User: The target is the bacterial cell division protein ZapA: MPVARVEITINHRKYPVVCDDGQEGRVQELANFVDNRAQQISNAAPGSSDAIVMALTTLMVADELFEQKRQASAKNGDATPTAANDDLTDQAVEAVEYLTRRVAAIADSMEAP

The starting nanobody, numbered sequentially along its chain, is: QVQLQESGGGLVQAGGSLRLSCAASGSTSGIGYMGWYRQAPGKEREQVAGINSDGGTNYADSVKGRFTISRDNDTVYLQMNSLKPEDTAVYYCAAWQRSAEDYYKYYKYWGQGTQVTVSS

The predicted pose of the binder on its target:
Amino acid sequence: MPVARVEITINHRKYPVVCDDGQEGRVQELANFVDNRAQQISNAAPGSSDAIVMALTTLMVADELFEQKRQASAKNGDATPTAANDDLTDQAVEAVEYLTRRVAAIADSMEAP
Amino acid sequence: QVQLQESGGGLVQAGGSLRLSCAASGSTSGIGYMGWYRQAPGKEREQVAGINSDGGTNYADSVKGRFTISRDNDTVYLQMNSLKPEDTAVYYCAAWQRSAEDYYKYYKYWGQGTQVTVSS
């Protein structure tokens, strides 16, 4: 598959990211979403390391995902989850897992003595 | 299919301002991210600014503080203040639309471009 290179900014740091060609806008969209939360946490916890800010940002995003799942189930009023809810949940989980792996790798490189 | 039409380019003296517009038309459902890019002669196209449907934004360092991106539904704007000769380029609007059939597939669309020329 052809690939694209995208530079994203999260919490004032630039990250080169490789994605499939045509996915540049999705990556930027996700980066803007994550950056918004990272800035909120950084402002609320001044002096925290970038690794801690990103870990808390990941938890915040995961919490939003779980809340969205709860609201979607309640809105449908169905005791049995629908396939559409399961598909959206799986896609959101995959996105969070991808970002979590990137944050962990970055935190390890920054905390190295 | 989505069609993007830019407008608002032109000639302006250094220090001046311009406002670019880009309207998306056609089957625009699912456009999540729109942005402005520019290409000067002999250079690669570069990102200028982008905006999510919920208002989250990003900017190139070279334009931060001078340019402001904004969005109203499927129309995106770029307010360009304190223009410099280095800002001379063809400016392109771009949009990414999520496939209804495949979550990981996006369709990318480009406008025809609008020329911005900043004279000293």

Model: All structures and outcomes here are computed predictions, not laboratory measurements.

User: What does valine in place of the binder's Thr57 do? This CDR2 threonine grazes the target's Asn32.

Model: It is predicted to be harmless but no gain, so the starting design remains the incumbent. The similarly shaped valine also grazes Asn32, suggesting that the hydroxyl contributes little.

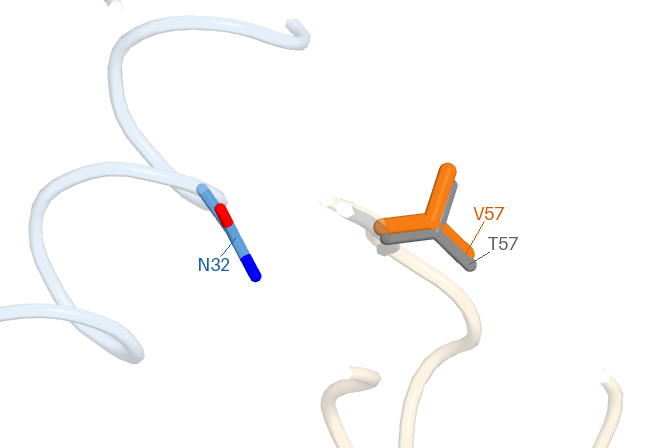
Valine in place of Thr57 near Asn32, with the old side chain gray, the new one orange and target residues blue. Dashes in these pictures mark polar contacts in a single prediction; the discussion ignores those that don't recur across predictions.

User: What about tryptophan in place of Asp54, a CDR2 residue just brushing the target's Phe33?

Model: That ranks far worse. No reliable binding pose emerges, so there are no new contacts to explain why.

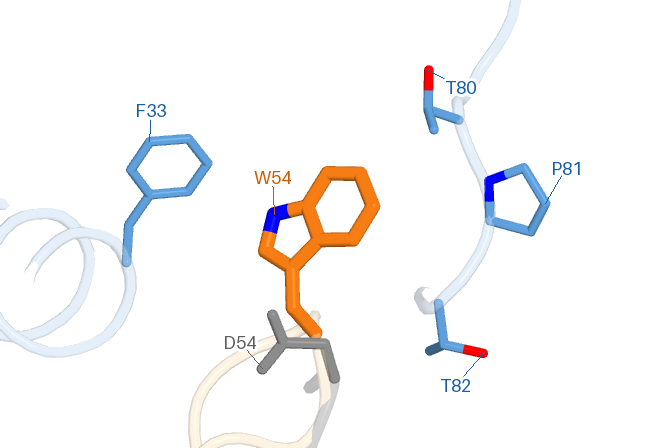
Tryptophan in place of Asp54, with the target's Phe33, Thr80, Pro81 and Thr82.

User: And tyrosine in place of Asp54, beside the same Phe33?

Model: It is predicted to be very harmful, again leaving the pose uncertain. Either the rings fit poorly or aspartate supplies something they lack.

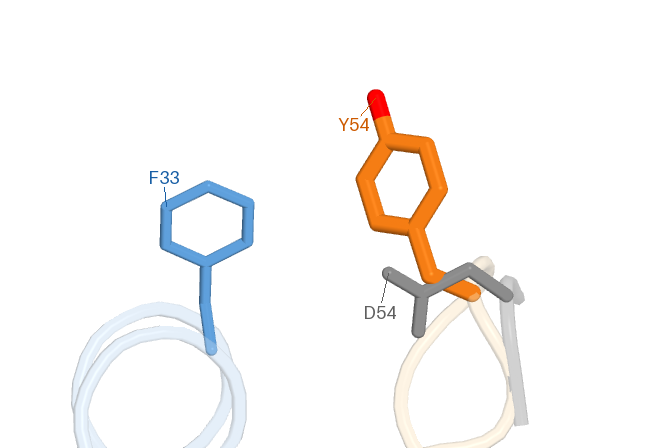
Tyrosine in place of Asp54, laid onto the earlier pose, with the target's Phe33.

User: In CDR3, Tyr104 makes a backbone hydrogen bond to the target's Gln23. How does arginine in place of Tyr104 fare?

Model: This variant ranks better and becomes the incumbent. Arginine lies against the target's Arg26, while the binder's Tyr106 takes over the bond to Gln23 and its Arg98 gains a salt bridge with the target's Glu29. Arginines can stack despite their like charges, and the gain may reflect the whole loop settling differently.

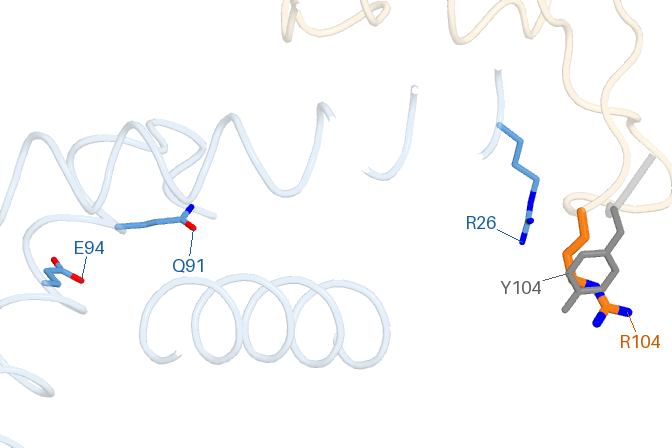
Arginine in place of Tyr104, with the target's Arg26, Gln91 and Glu94.

User: Next door, Lys105 hardly reaches the target's Gln23. What about glutamine in place of Lys105?

Model: The ranking is essentially unchanged, and the incumbent stays. Glutamine makes equally faint contact, so the charge seems dispensable in this design.

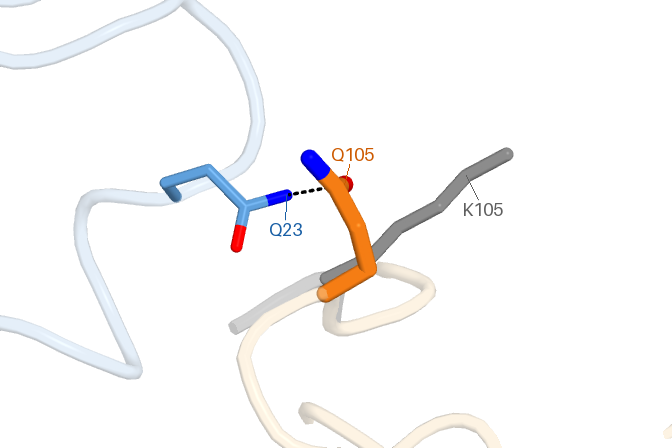
Glutamine in place of Lys105, with the target's Gln23.

User: Asp54 now skims the target's Phe33 and Arg37. What happens with alanine in place of Asp54?

Model: It ranks far worse, with no dependable pose. Since small and large replacements both fare badly, bulk alone cannot be the reason. Aspartate may shape the CDR2 turn or complement Arg37's charge, though its sparse contacts establish neither.

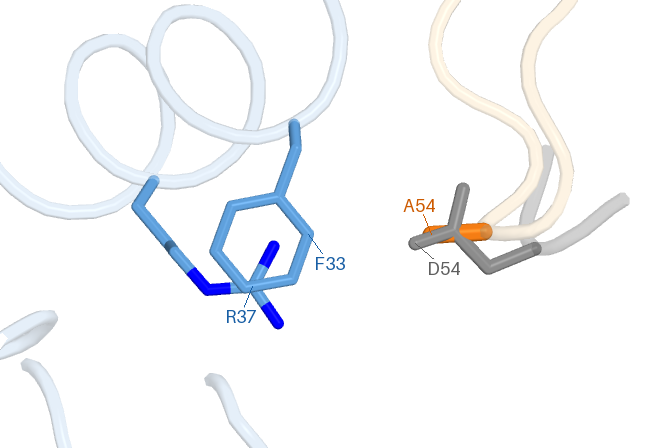
Alanine in place of Asp54, laid onto the earlier pose, with the target's Phe33 and Arg37.

User: Consider leucine in place of Gly56, isoleucine in place of Thr57, alanine in place of Asn58 and asparagine in place of Arg104. The first two graze the target's Asn32, Asn58 hydrogen-bonds to it and packs against it and Gln28, and Arg104 rests on Arg26.

Model: Together they are predicted to be very harmful. The binder has no convincing placement. Removing the Asn58 amide and the Arg104 packing could both cost something, but no single edit can be blamed.

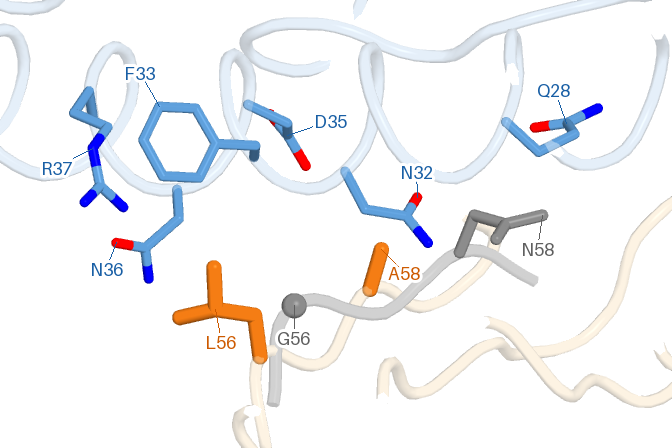
Alanine in place of Asn58 and leucine in place of Gly56, with target residues including Gln28, Asn32 and Asn36.

User: Lys108 in CDR3 forms a salt bridge with the target's Glu24. What about threonine in place of Lys108?

Model: The variant ranks worse. Threonine hydrogen-bonds to the target's Gly22 backbone, but the bridge is gone. The binder's Trp96, Arg98 and Tyr106 also lose contacts, although its Asn58 gains one. A long, positive side chain probably anchors CDR3 at this acidic patch.

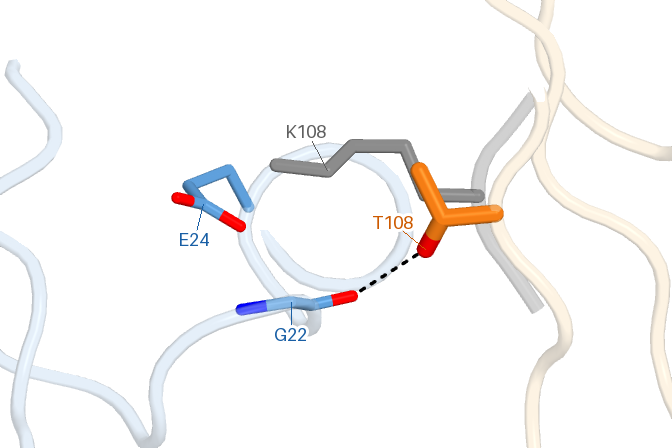
Threonine in place of Lys108, with the target's Gly22 and Glu24.

User: And leucine in place of Gly50, a CDR2 residue in faint contact with the target's Asn32?

Model: That ranks far worse. Leucine presses on the target's Gln28 and the pose shifts. New hydrogen bonds form, including to the target's Glu7, but the binder's Tyr33, Gln47 and Asn52 lose contacts with Gly25, Gln28 and Glu29, respectively. There is probably too little room for leucine.

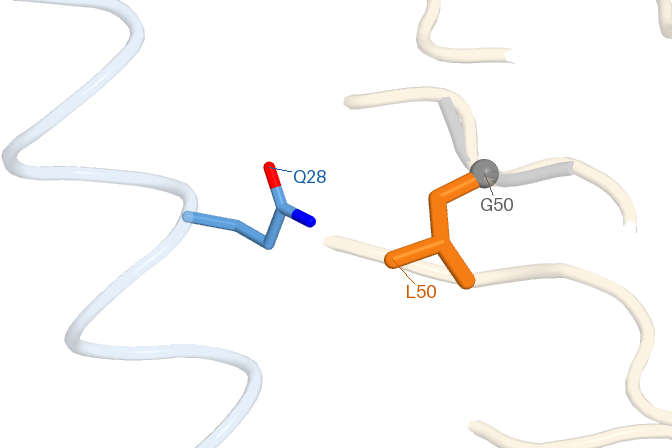
Leucine in place of Gly50, with the old binder laid onto the new pose and the target's Gln28.

User: Take proline in place of Gly32 and histidine in place of Tyr33 in CDR1, with serine in place of Tyr103 and arginine in place of Tyr106. On the target, Gly32 brushes Glu29, Tyr33 covers Gly25, Gln28 and Glu29, and Tyr103 grazes Arg26. Tyr106 packs on Arg26 and Glu29 and hydrogen-bonds to Gln23 and Glu29.

Model: The combination is predicted to be harmful. Proline meets Glu29, histidine keeps tyrosine's partners, and serine has no lasting contact. Arg106 bridges to Glu29, but the binder's Arg98 loses that bridge, and the new charge sits near Arg26. Repulsion may contribute, though the edits cannot be separated.

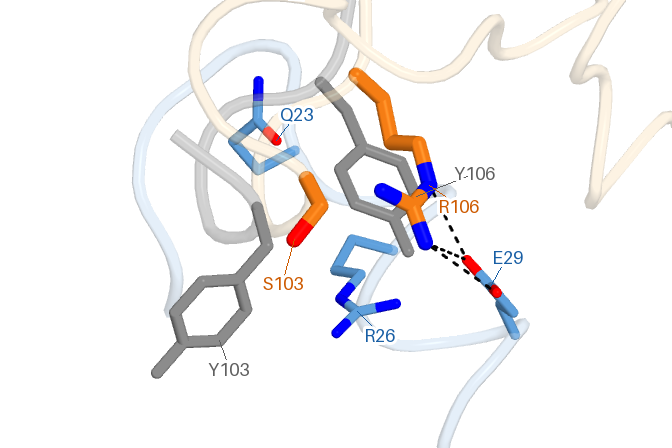
Arginine in place of Tyr106 and serine in place of Tyr103, with the target's Gln23, Arg26 and Glu29.

User: Arg104 leans on the target's Arg26. How does proline in place of Arg104 do?

Model: It ranks worse. Proline keeps no consistent contact with the target, so the lost packing is a likely cause, perhaps alongside a constrained backbone.

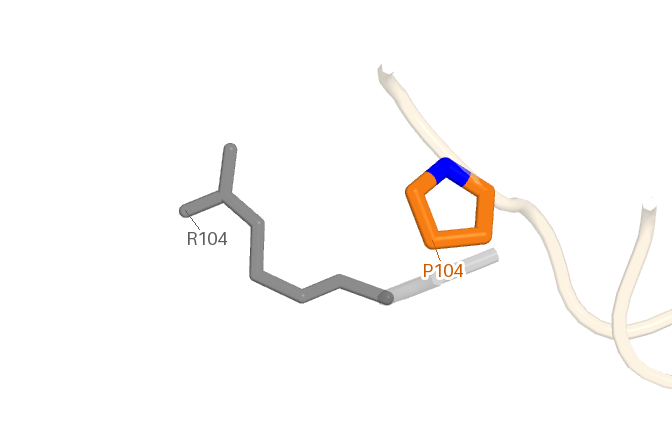
Proline in place of Arg104, with the old binder laid onto the new pose and no target residue close enough to draw.

User: What about glutamine in place of Gly56, which only skims the target's Asn32?

Model: The edit is predicted to be harmful. Glutamine packs against the target's Asn32 and Asn36, and the binder's Asn58 gains a hydrogen bond to Gln28, so the contacts do not explain the drop.

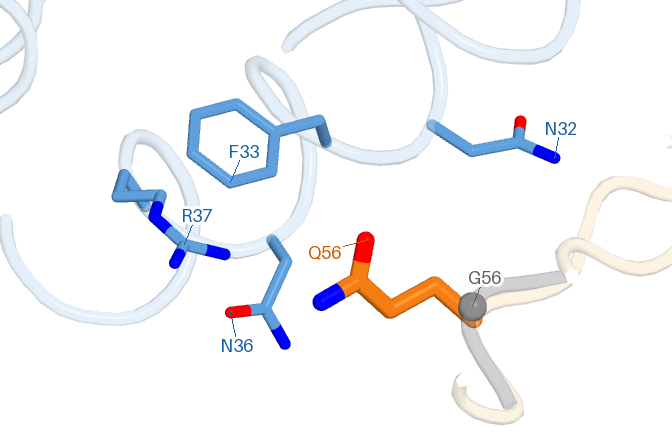
Glutamine in place of Gly56, with the old binder laid onto the new pose and the target's Asn32, Phe33, Asn36 and Arg37.

User: And serine in place of Arg104, the residue lying against the target's Arg26?

Model: Serine ranks worse. It only brushes Gln23 and Arg26, and the binder's Tyr106 loses its backbone bond to Gln23. With tyrosine and proline also behind arginine, this position seems to favor a long, flexible, positive side chain.

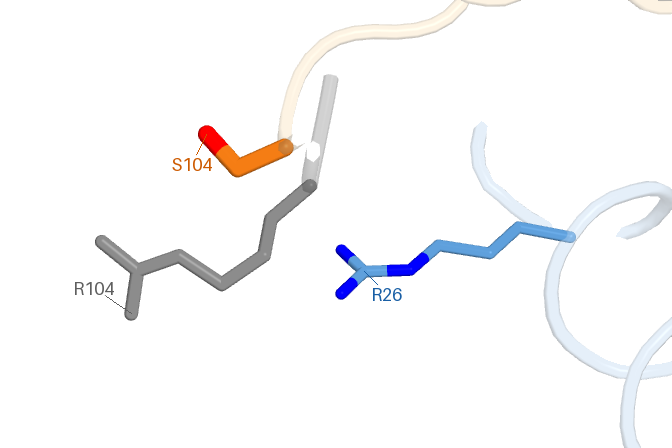
Serine in place of Arg104, with the target's Arg26.

User: What does arginine in place of Lys108 do, given lysine's salt bridge with the target's Glu24?

Model: It is predicted to be helpful, and this variant becomes the incumbent. Arginine bridges to both Asp21 and Glu24 and packs against Gly22. Its broad guanidinium group probably spans the target's two acids more readily than lysine's amine.

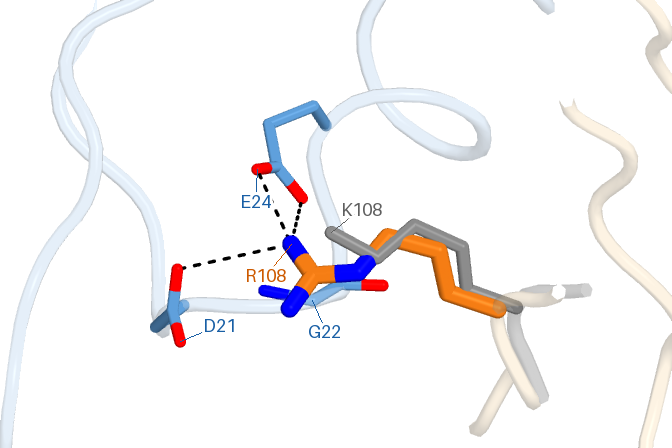
Arginine in place of Lys108, with the target's Asp21, Gly22 and Glu24.

User: Now take histidine in place of Tyr33, threonine in place of Asn52, tyrosine in place of Trp96 and leucine in place of Arg98. On the target, Tyr33 covers Gly25, Gln28 and Glu29, and Asn52 hydrogen-bonds to Asn32 and the Glu29 backbone. Trp96 bonds to the Gly22 backbone and lies over Glu24 and Gly25, while Arg98 bridges to Glu29.

Model: This set ranks worse. Much of the packing survives, but Thr52 and Tyr96 lack the bonds to the target's backbone, Leu98 loses touch, and the binder's Asn58 lets go of Asn32. New bonds to Glu29 from the binder's His33 and Ser53 apparently do not compensate, though no edit can be singled out.

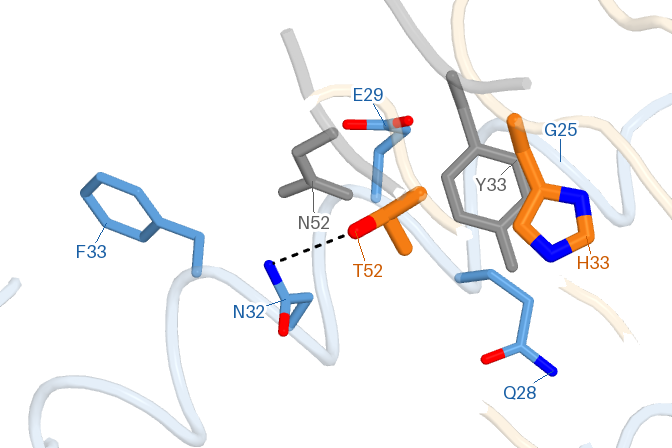
Threonine in place of Asn52 and histidine in place of Tyr33, with the target's Gly25, Gln28, Glu29, Asn32 and Phe33.

User: What about aspartate in place of Tyr106, which packs on the target's Arg26 and Glu29 and hydrogen-bonds to Gln23 and Glu29?

Model: It ranks about level, leaving the incumbent in place. Aspartate keeps the backbone bond to Gln23 and the packing on Arg26, but brings a like charge near Glu29. The ring appears dispensable.

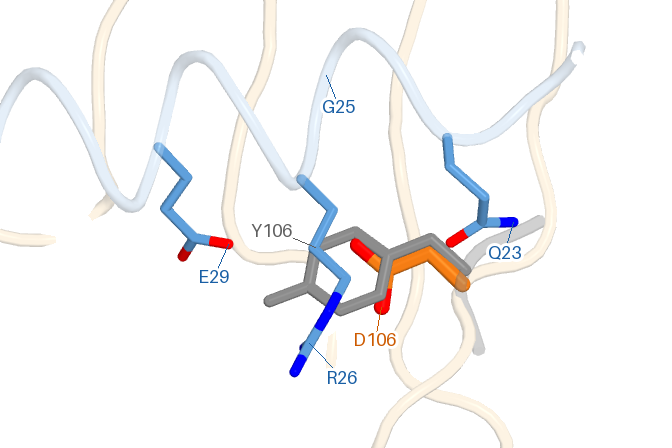
Aspartate in place of Tyr106, with the target's Gln23, Gly25, Arg26 and Glu29.

User: Consider leucine in place of Gly56, asparagine in place of Asp102, aspartate in place of Tyr103 and aspartate in place of Tyr106. On the target, Gly56 grazes Asn32, Asp102 touches nothing consistently, Tyr103 brushes Arg26, and Tyr106 engages Gln23, Arg26 and Glu29.

Model: The variant ranks better and takes over as incumbent. Leu56 packs against Asn32 and Asn36, Asn102 stays out of contact, Asp103 grazes Arg26, and Asp106 now forms a salt bridge with Arg26. Added packing and negative charge near Arg26 may outweigh the binder's lost Gln47 bond to Gln28. No edit earns individual credit: Asp106 alone is neutral, and Leu56 also appears in a much poorer variant.

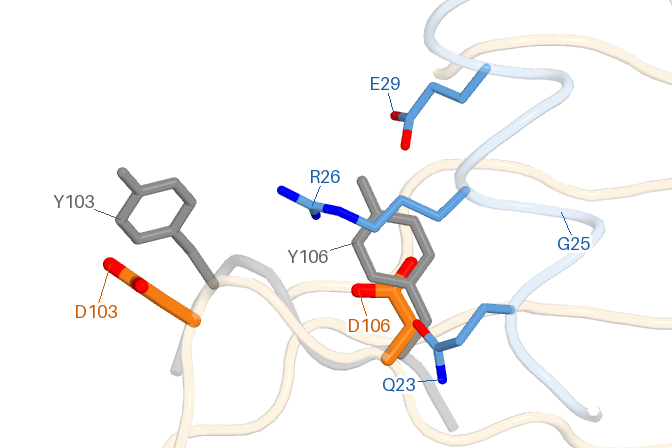
Aspartates in place of Tyr106 and Tyr103, with the target's Gln23, Gly25, Arg26 and Glu29.

User: Which design comes out on top?

Model: That last variant, which carries Leu56, Asn102, Asp103, Arg104, Asp106 and Arg108. It ranks far better than the start and has a confidently predicted interface. Its sequence is: QVQLQESGGGLVQAGGSLRLSCAASGSTSGIGYMGWYRQAPGKEREQVAGINSDGLTNYADSVKGRFTISRDNDTVYLQMNSLKPEDTAVYYCAAWQRSAENDRKDYRYWGQGTQVTVSS

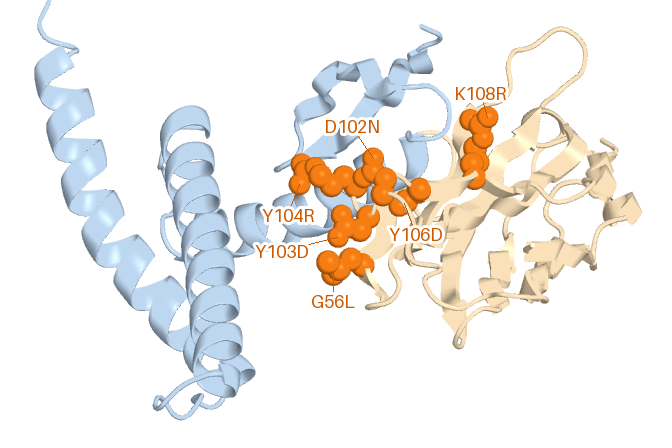
The final complex, with the target pale blue, the binder pale orange and side chains that differ from the start as orange spheres.

User: What does this target want from a binder?

Model: The predictions favor arginine at binder position 108, reaching the target's Asp21 and Glu24, and arginine at 104, beside its Arg26. Position 106 accepts tyrosine or aspartate, both making a backbone bond to the target's Gln23.

The binder's aromatic Tyr33 and Trp96 cover the target helix around Gly25, while its Asn52 and Asn58 amides hydrogen-bond to Asn32, although none of these is varied alone. Leucine at 56 packs on that helix in the best combination. At the edges, the binder's Asp61 and Lys105 pair with the target's Lys14 and Asp20.

The predictions favor keeping the binder's Asp54, despite its faint contacts, and its tiny Gly50. They argue against bulk at 50, glutamine at 56, and short side chains at 104 or 108.